Client: A methionine juts from the end of a helix in my target, the Ras-binding domain of human PI3K catalytic subunit alpha, and my antibody Fv is modelled around it.

The target is: KGQIIVVIWVIVSPNNDKQKYTLKINHDCVPEQVIAEAIRKKTRSMLLSSEQLKLCVLEYQGKYILKVCGCDEYFLEKYPLSQYKYIRSCIMLGRMPNLMLMA

The starting design is: VH: QVQLVESGGGVVRPGRSLRLSCAASGFLYSNARENWVRQAPGKGLEWVAYIVIYYSNIYYRDSVKGRFTISRDDSKNTLYLQMNSLRTEDTAVYYCARNDPQVEEDDENVDAVMVWGLGTTVTVSS VL: DIVMTQSPLSLSVTPGEPASISCRSSQSVVDDYGESLLDWYLQKPGHSPQLLIYLASNRFSGVPDRFSGSGSGTEYTLKISRVEAEDVGVYYCMQIDEYALTFGQGTKLEIK

Folding the sequences together gives this model.
């Protein structure tokens, strides 16, 4: 309850392939927390130590922001996801938001 | 997988009331939208009402406003349609439908698409 | 209130031949983010509707690739490259917005 489904797209080097990660997150999560969850999913198969994972998450949080796919709307602030206009629009329509990690 | 099961249909005279229920299995996400859609015999699909779960916004087609009330019981994960002052033109199969993300194996989801129940039949006749 | 108009309302097709169904909306169904909020459904005889195409052009999981959707603005098309016997039923376009959920009239597809 209070969870929403969000899709996060990540560009994977070296081929610039897009990888899709679907997250079940609390609607009160802020963008940094969403990035953290995406990275935990992305690295799940790499069997990182707890310390390695922390460093990876911090690197991504420091270098990347969330962007609406196909549109120049960026999640620059530390608001709960549910307060962003795009997210509210998706909720009104019963659709999954699609976001991209951008450098 | 989300499954939706409607109940409460029946045969009634014009002017009477029926209450339809739609029990959902599975987790309800805040970005879900729940709908009642009907189909008269031999006719096309016609939207009746919906509720936006997060905001509790409720919308009705004009022909049912004031007569029908959509509601839900979150504790039972059940959607309702209270139909008062029924008319012969309300005769239809009533479907509940939910835009609800399906979470499949190992983080593979289809996009949030409408999942439909099997329908329950309402017949309003003299 | 958006009106969705399908054409044709009925098709009779020889197996293996293509079919094309159009859907016209009374106003644009494109949202502020560039997405066409238009889906295609098939209702097989005796069944509830099943999703074929979402957001104008995306095939739903498990839908054969002989089904495709295209269009923009107010005009959308569902194509079946080679009709098979299992494709019989009624096809609906549907739009969704903050006010309503609107279906086209339906297109009945039959095998000749």

Consultant: That is target Met92, flanked by Ile91 and Leu93. I call binder residues heavy or light, and number each chain sequentially. Nothing here is measured in a lab: structures and effects alike are computed.

Client: Do heavy Y55F, light Y33F and light I96S together hurt or help binding?

Consultant: They hurt badly, the prediction says. In the starting design, heavy Tyr55 hydrogen-bonds to target Arg88 and rests on Ile91 and Met92, light Tyr33 bonds to the backbone of target Tyr86, and light Ile96 meets target Leu93. The edits remove two hydroxyls and make a greasy contact polar, but this variant has no reliable pose, and none can be blamed individually. The start remains the incumbent.

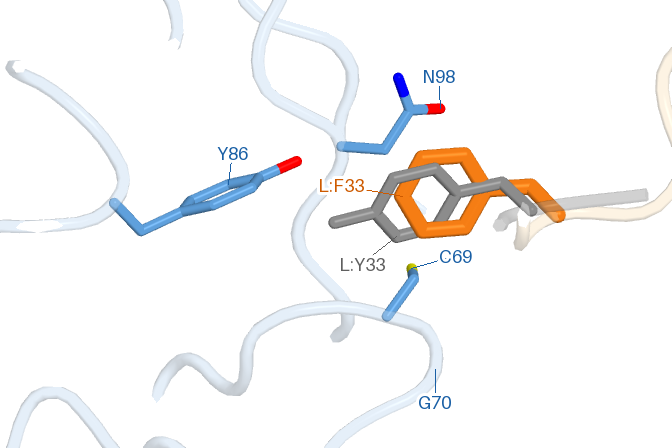
Light Y33F, with the old binder laid onto the new pose, shows the old side chain in gray, the new in orange, and target Cys69, Gly70, Tyr86 and Asn98 in blue. Throughout, dashed lines are the polar contacts of just the one model drawn; the text goes by what most predictions agree on, which may be fewer bonds.

Client: How would heavy F27Q, Y54L and A112T change the interaction?

Consultant: They would be expected to strengthen it, and all three enter the incumbent. Heavy Phe27 only grazes target Gln3, and glutamine finds no lasting partner. In CDR-H2, heavy Leu54 gives up tyrosine's hydrogen bonds to target His27 and Ser82 but still lies against His27 and Ile91. Heavy Thr112 touches target Arg95, as alanine does. This variant alone cannot apportion the credit.

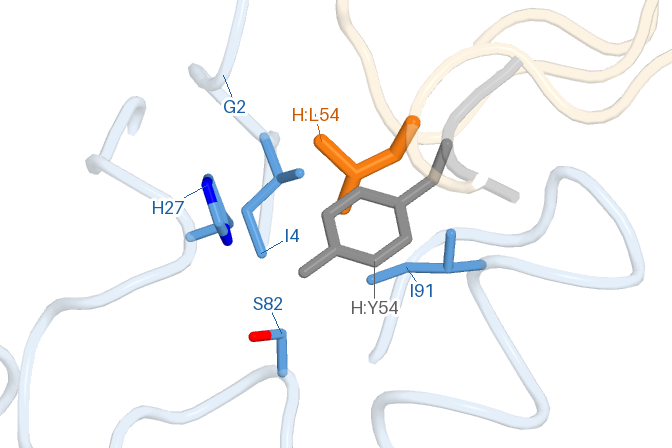
Heavy Y54L is shown with target Ile4, His27, Ser82 and Ile91.

Client: Is light Y33F alone affinity-enhancing, affinity-reducing or neutral?

Consultant: Neutral, as modelled, so the incumbent stands. There, this CDR-L1 tyrosine covers target Val68, Cys71, Glu73 and Tyr86, hydrogen-bonding to Glu73 and the Tyr86 backbone. Phenylalanine loses both bonds but keeps most of the packing and reaches target Lys85, while light Glu98 gains a salt bridge to target Arg88. The hydroxyl appears dispensable.

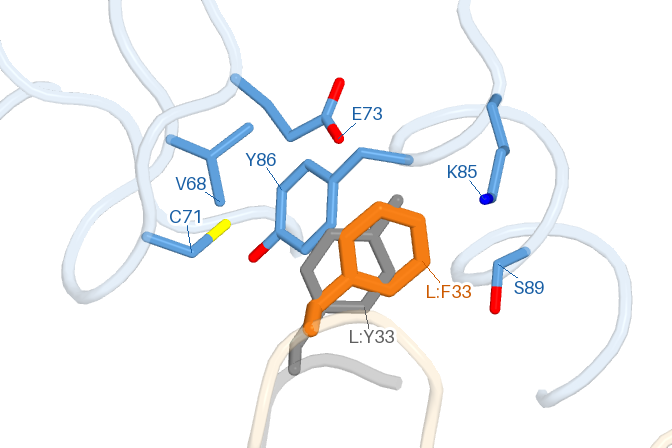
Light Y33F is shown with target Val68, Cys71, Glu73, Lys85 and Tyr86.

Client: Does heavy Y29M enhance binding?

Consultant: No, it reduces predicted binding, and tyrosine stays. Heavy Tyr29, in CDR-H1, lies across target Ile5 and Lys24, both on strands. Methionine keeps those partners and adds Gln3 and Ile4, though heavy Ser30 loses a bond to the backbone of target Gly2. A flat, rigid ring may suit this surface better than a flexible chain that touches more of it.

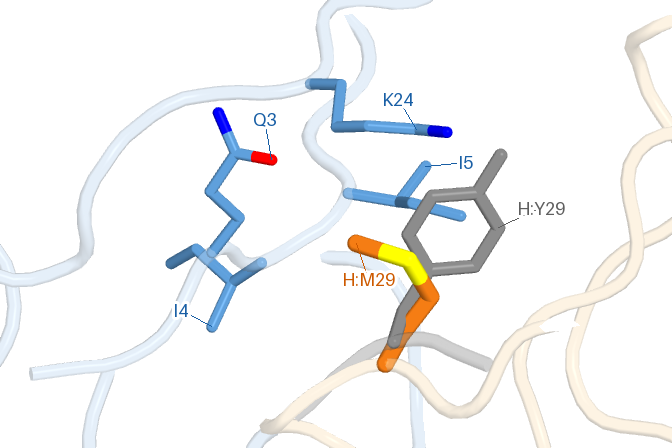
Heavy Y29M is shown with target Gln3, Ile4, Ile5 and Lys24.

Client: Briefly: light I96A and binding?

Consultant: A slight computed improvement, which the incumbent takes on. Light Ile96, in CDR-L3, presses on target Leu93, whereas alanine hardly reaches it. Meanwhile heavy Tyr55 settles against target Ser82. Less bulk may let the antibody sit more comfortably on the helix, though that is an inference.

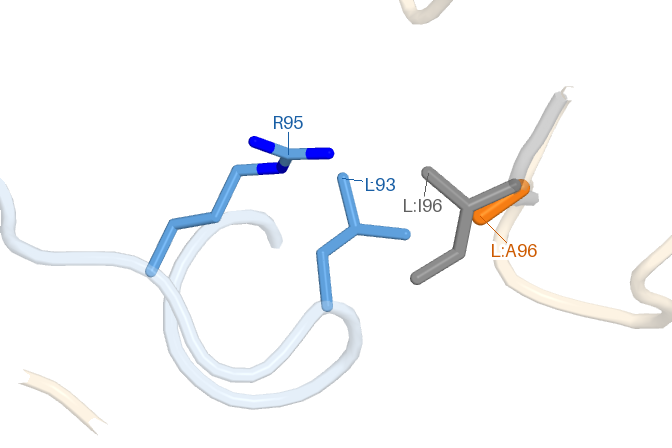
Light I96A is shown with target Leu93 and Arg95.

Client: Verdict on light D32E?

Consultant: Neutral in the prediction, so aspartate stays. Either acid at this CDR-L1 position forms a salt bridge with target Lys85. The longer glutamate also approaches target Glu73, and that repulsion may offset gains elsewhere, such as a salt bridge from heavy Asp107 to target Arg44.

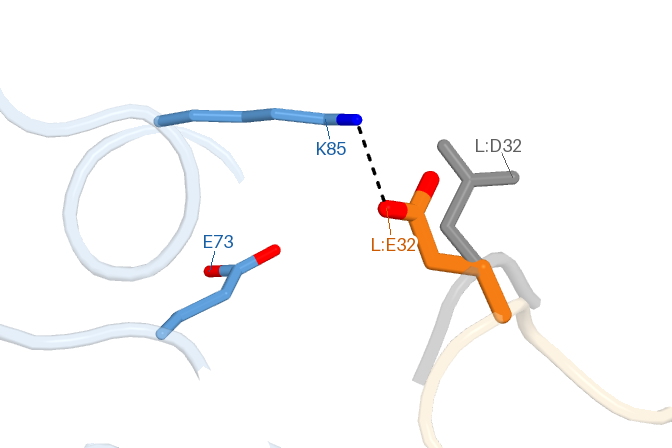
Light D32E is shown with target Glu73 and Lys85.

Client: Does heavy L54V hurt or help?

Consultant: It hurts modelled binding greatly, and the incumbent keeps leucine. Valine still touches target His27 and Ile91, but heavy Ser30 and Asn31 lose their hydrogen bonds to the backbone of target Gln3 and Ile5. Valine is shorter and branches closer to the main chain, which may shift how neighbouring CDR-H1 meets that strand.

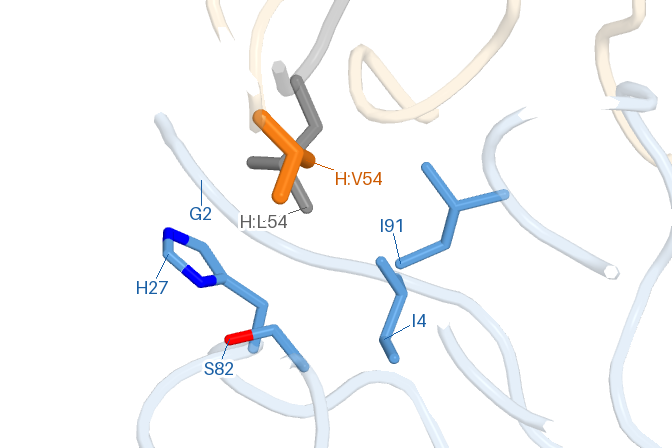
Heavy L54V is shown with target Gly2, Ile4, His27 and Ile91.

Client: How would going back with heavy L54Y change the interaction?

Consultant: It would weaken it sharply, by prediction, so leucine stays. Tyrosine regains its hydrogen bonds to target His27 and Ser82, yet heavy Tyr29, Ser30 and Asn31 lose their packing against target Lys24, Gly2 and Ile4, respectively. The larger ring may win its bonds at CDR-H1's expense. This reversal isolates the position, suggesting that Y54L contributes to the earlier triple variant's gain.

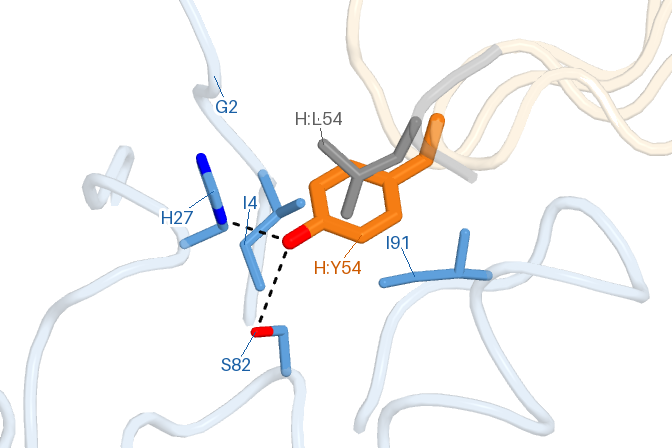
Heavy L54Y is shown with target Gly2, Ile4, His27, Ser82 and Ile91.

Client: How would you classify heavy R33L?

Consultant: Affinity-reducing, as computed, and it is not carried forward. Heavy Arg33, in CDR-H1, hydrogen-bonds to the backbone of target Met92 and leans on Leu93. Leucine touches Leu93 and Gly94, but its side chain cannot make that bond, and heavy Tyr55 lets go of target Ser82. The end of a helix exposes carbonyl oxygens, which plausibly favor a positively charged donor.

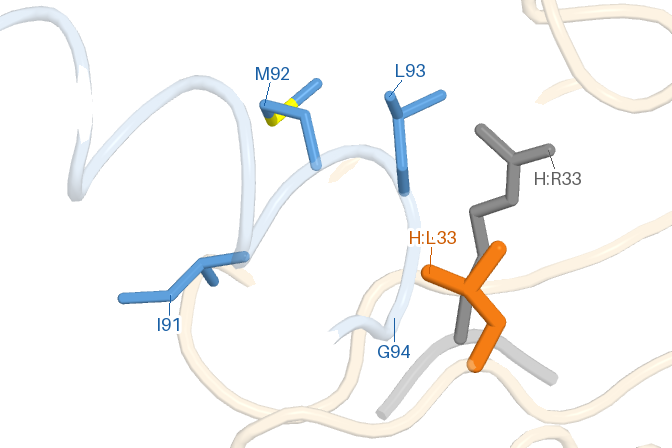
Heavy R33L is shown with target Ile91, Met92, Leu93 and Gly94.

Client: Does the heavy Y29T variant enhance binding?

Consultant: No, binding is expected to fall, so the incumbent is unchanged. Threonine keeps target Ile5 but no longer reaches Lys24, and heavy Tyr55 loses its contacts with target Ser82. Since methionine reaches both strand residues and also falls short, the ring's shape probably matters as well as its reach.

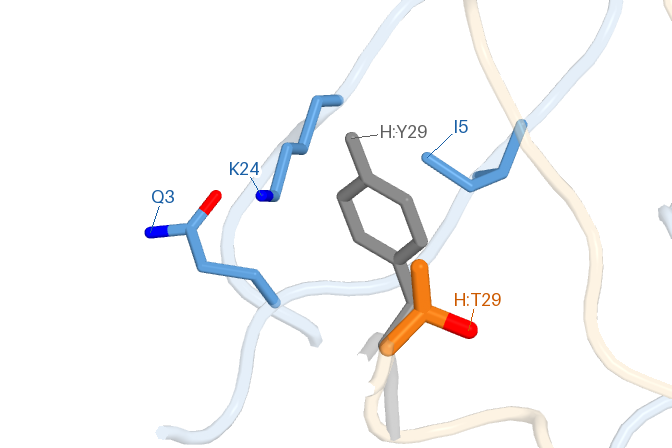
Heavy Y29T is shown with target Gln3, Ile5 and Lys24.

Client: In brief, heavy S30D and binding?

Consultant: It improves predicted binding slightly and joins the incumbent. Heavy Ser30 touches target Gly2 and pairs backbone to backbone with Gln3. Aspartate preserves the pairing, bonds to the Gly2 backbone and lies against target Lys1. An acid plausibly suits that positive neighbourhood, although Lys1 begins the modelled domain and its surroundings may differ in the whole protein.

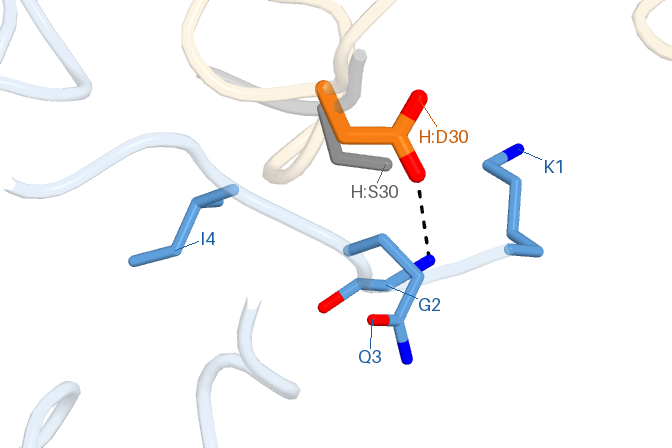
Heavy S30D is shown with target Lys1, Gly2, Gln3 and Ile4.

Client: Your verdict on light Y33V?

Consultant: Strongly detrimental in the prediction, so tyrosine stays. Valine retains target Cys71 and Tyr86 but loses Val68, Glu73 and both hydrogen bonds. Farther away, heavy Tyr55 comes off target Met92 and heavy Pro101 off target Ile5. Phenylalanine lacks the same bonds at no evident cost, so the broad aromatic face is probably what counts.

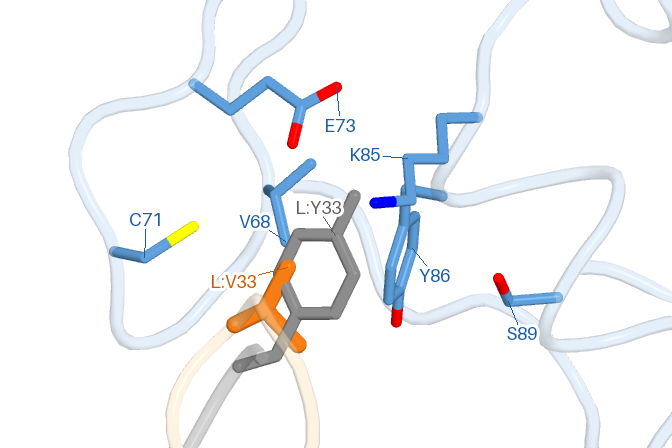
Light Y33V is shown with target Val68, Cys71, Glu73 and Tyr86.

Client: Tell me whether heavy D111L hurts or helps.

Consultant: It hurts, as modelled, and the incumbent keeps aspartate. Either residue at this CDR-H3 position merely brushes target Met96, so the direct contacts don't explain the result. Light Asp32 loses its salt bridge to target Lys85 and light Leu37 its contact with target Leu93, hinting at an indirect effect on loop shape or seating.

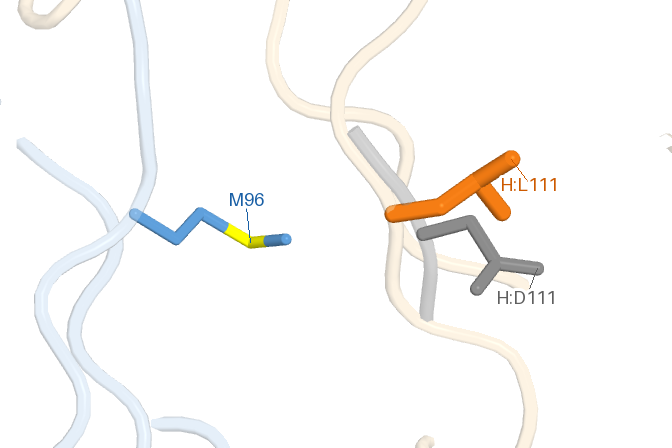
Heavy D111L is shown with target Met96.

Client: How would heavy L54I change the interaction?

Consultant: It would be expected to weaken it severely, and leucine stays. Leucine rests on target His27 and Ile91, but the isoleucine variant yields no trustworthy pose to compare. Isoleucine matches leucine in size while branching early, like valine, so I infer that shape matters here beyond greasiness.

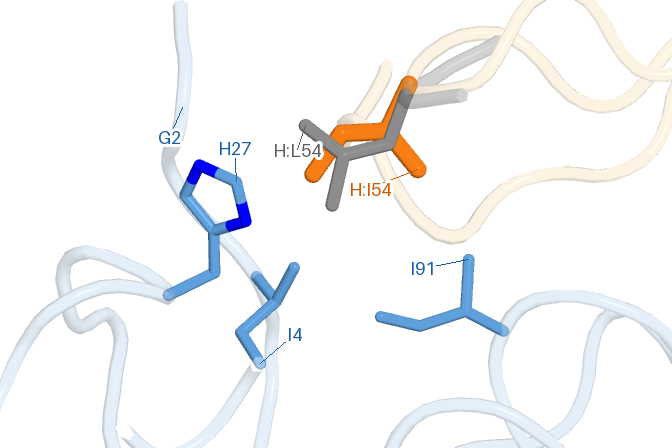
Heavy L54I is shown with target Gly2, Ile4, His27 and Ile91.

Client: Which design comes out best overall?

Consultant: The incumbent, carrying heavy F27Q, S30D, Y54L and A112T with light I96A. It is predicted to be far better than the start, with moderate confidence in its interface.

Its sequence is: VH: QVQLVESGGGVVRPGRSLRLSCAASGQLYDNARENWVRQAPGKGLEWVAYIVILYSNIYYRDSVKGRFTISRDDSKNTLYLQMNSLRTEDTAVYYCARNDPQVEEDDENVDTVMVWGLGTTVTVSS VL: DIVMTQSPLSLSVTPGEPASISCRSSQSVVDDYGESLLDWYLQKPGHSPQLLIYLASNRFSGVPDRFSGSGSGTEYTLKISRVEAEDVGVYYCMQADEYALTFGQGTKLEIK

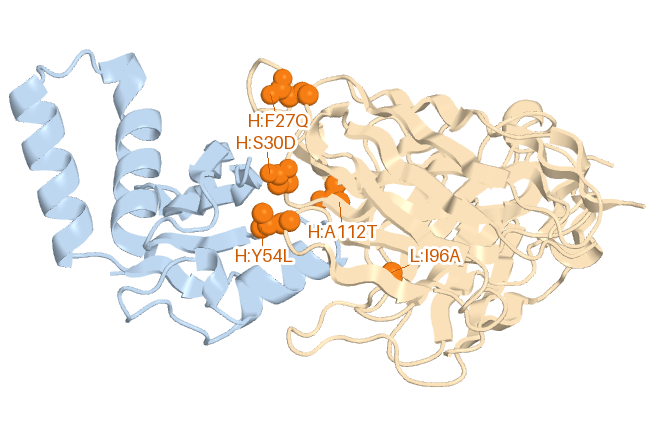
The whole final complex shows the target in pale blue and the binder in pale orange, with side chains that differ from the start as orange spheres.

Client: So what does this target want from a binder?

Consultant: The predictions favor a close fit around target Ile91, Met92 and Leu93, with leucine at heavy 54 against His27 and Ile91, and arginine at heavy 33 bonding to the Met92 backbone. Heavy Val52 and Tyr55 cover this patch too, though neither is tested alone. At light 96, alanine is slightly preferred to isoleucine.

On either side, they favor aromatic rings: tyrosine at heavy 29 across target Ile5 and Lys24, and tyrosine or phenylalanine at light 33 against target Cys71 and Tyr86. Heavy 30 and 31 hold the backbone of the target's first strand, with aspartate slightly ahead of serine at 30. Acids meet the target's positive charges: aspartate or glutamate at light 32 for Lys85, and the unedited light Asp39 and heavy Asp107 for Arg95 and Lys41.

They disfavor valine, isoleucine or tyrosine at heavy 54, giving up either flanking ring, and leucine in place of heavy Arg33 or Asp111. An extra contact or hydrogen bond seems worth little here if it unsettles the neighbouring loops.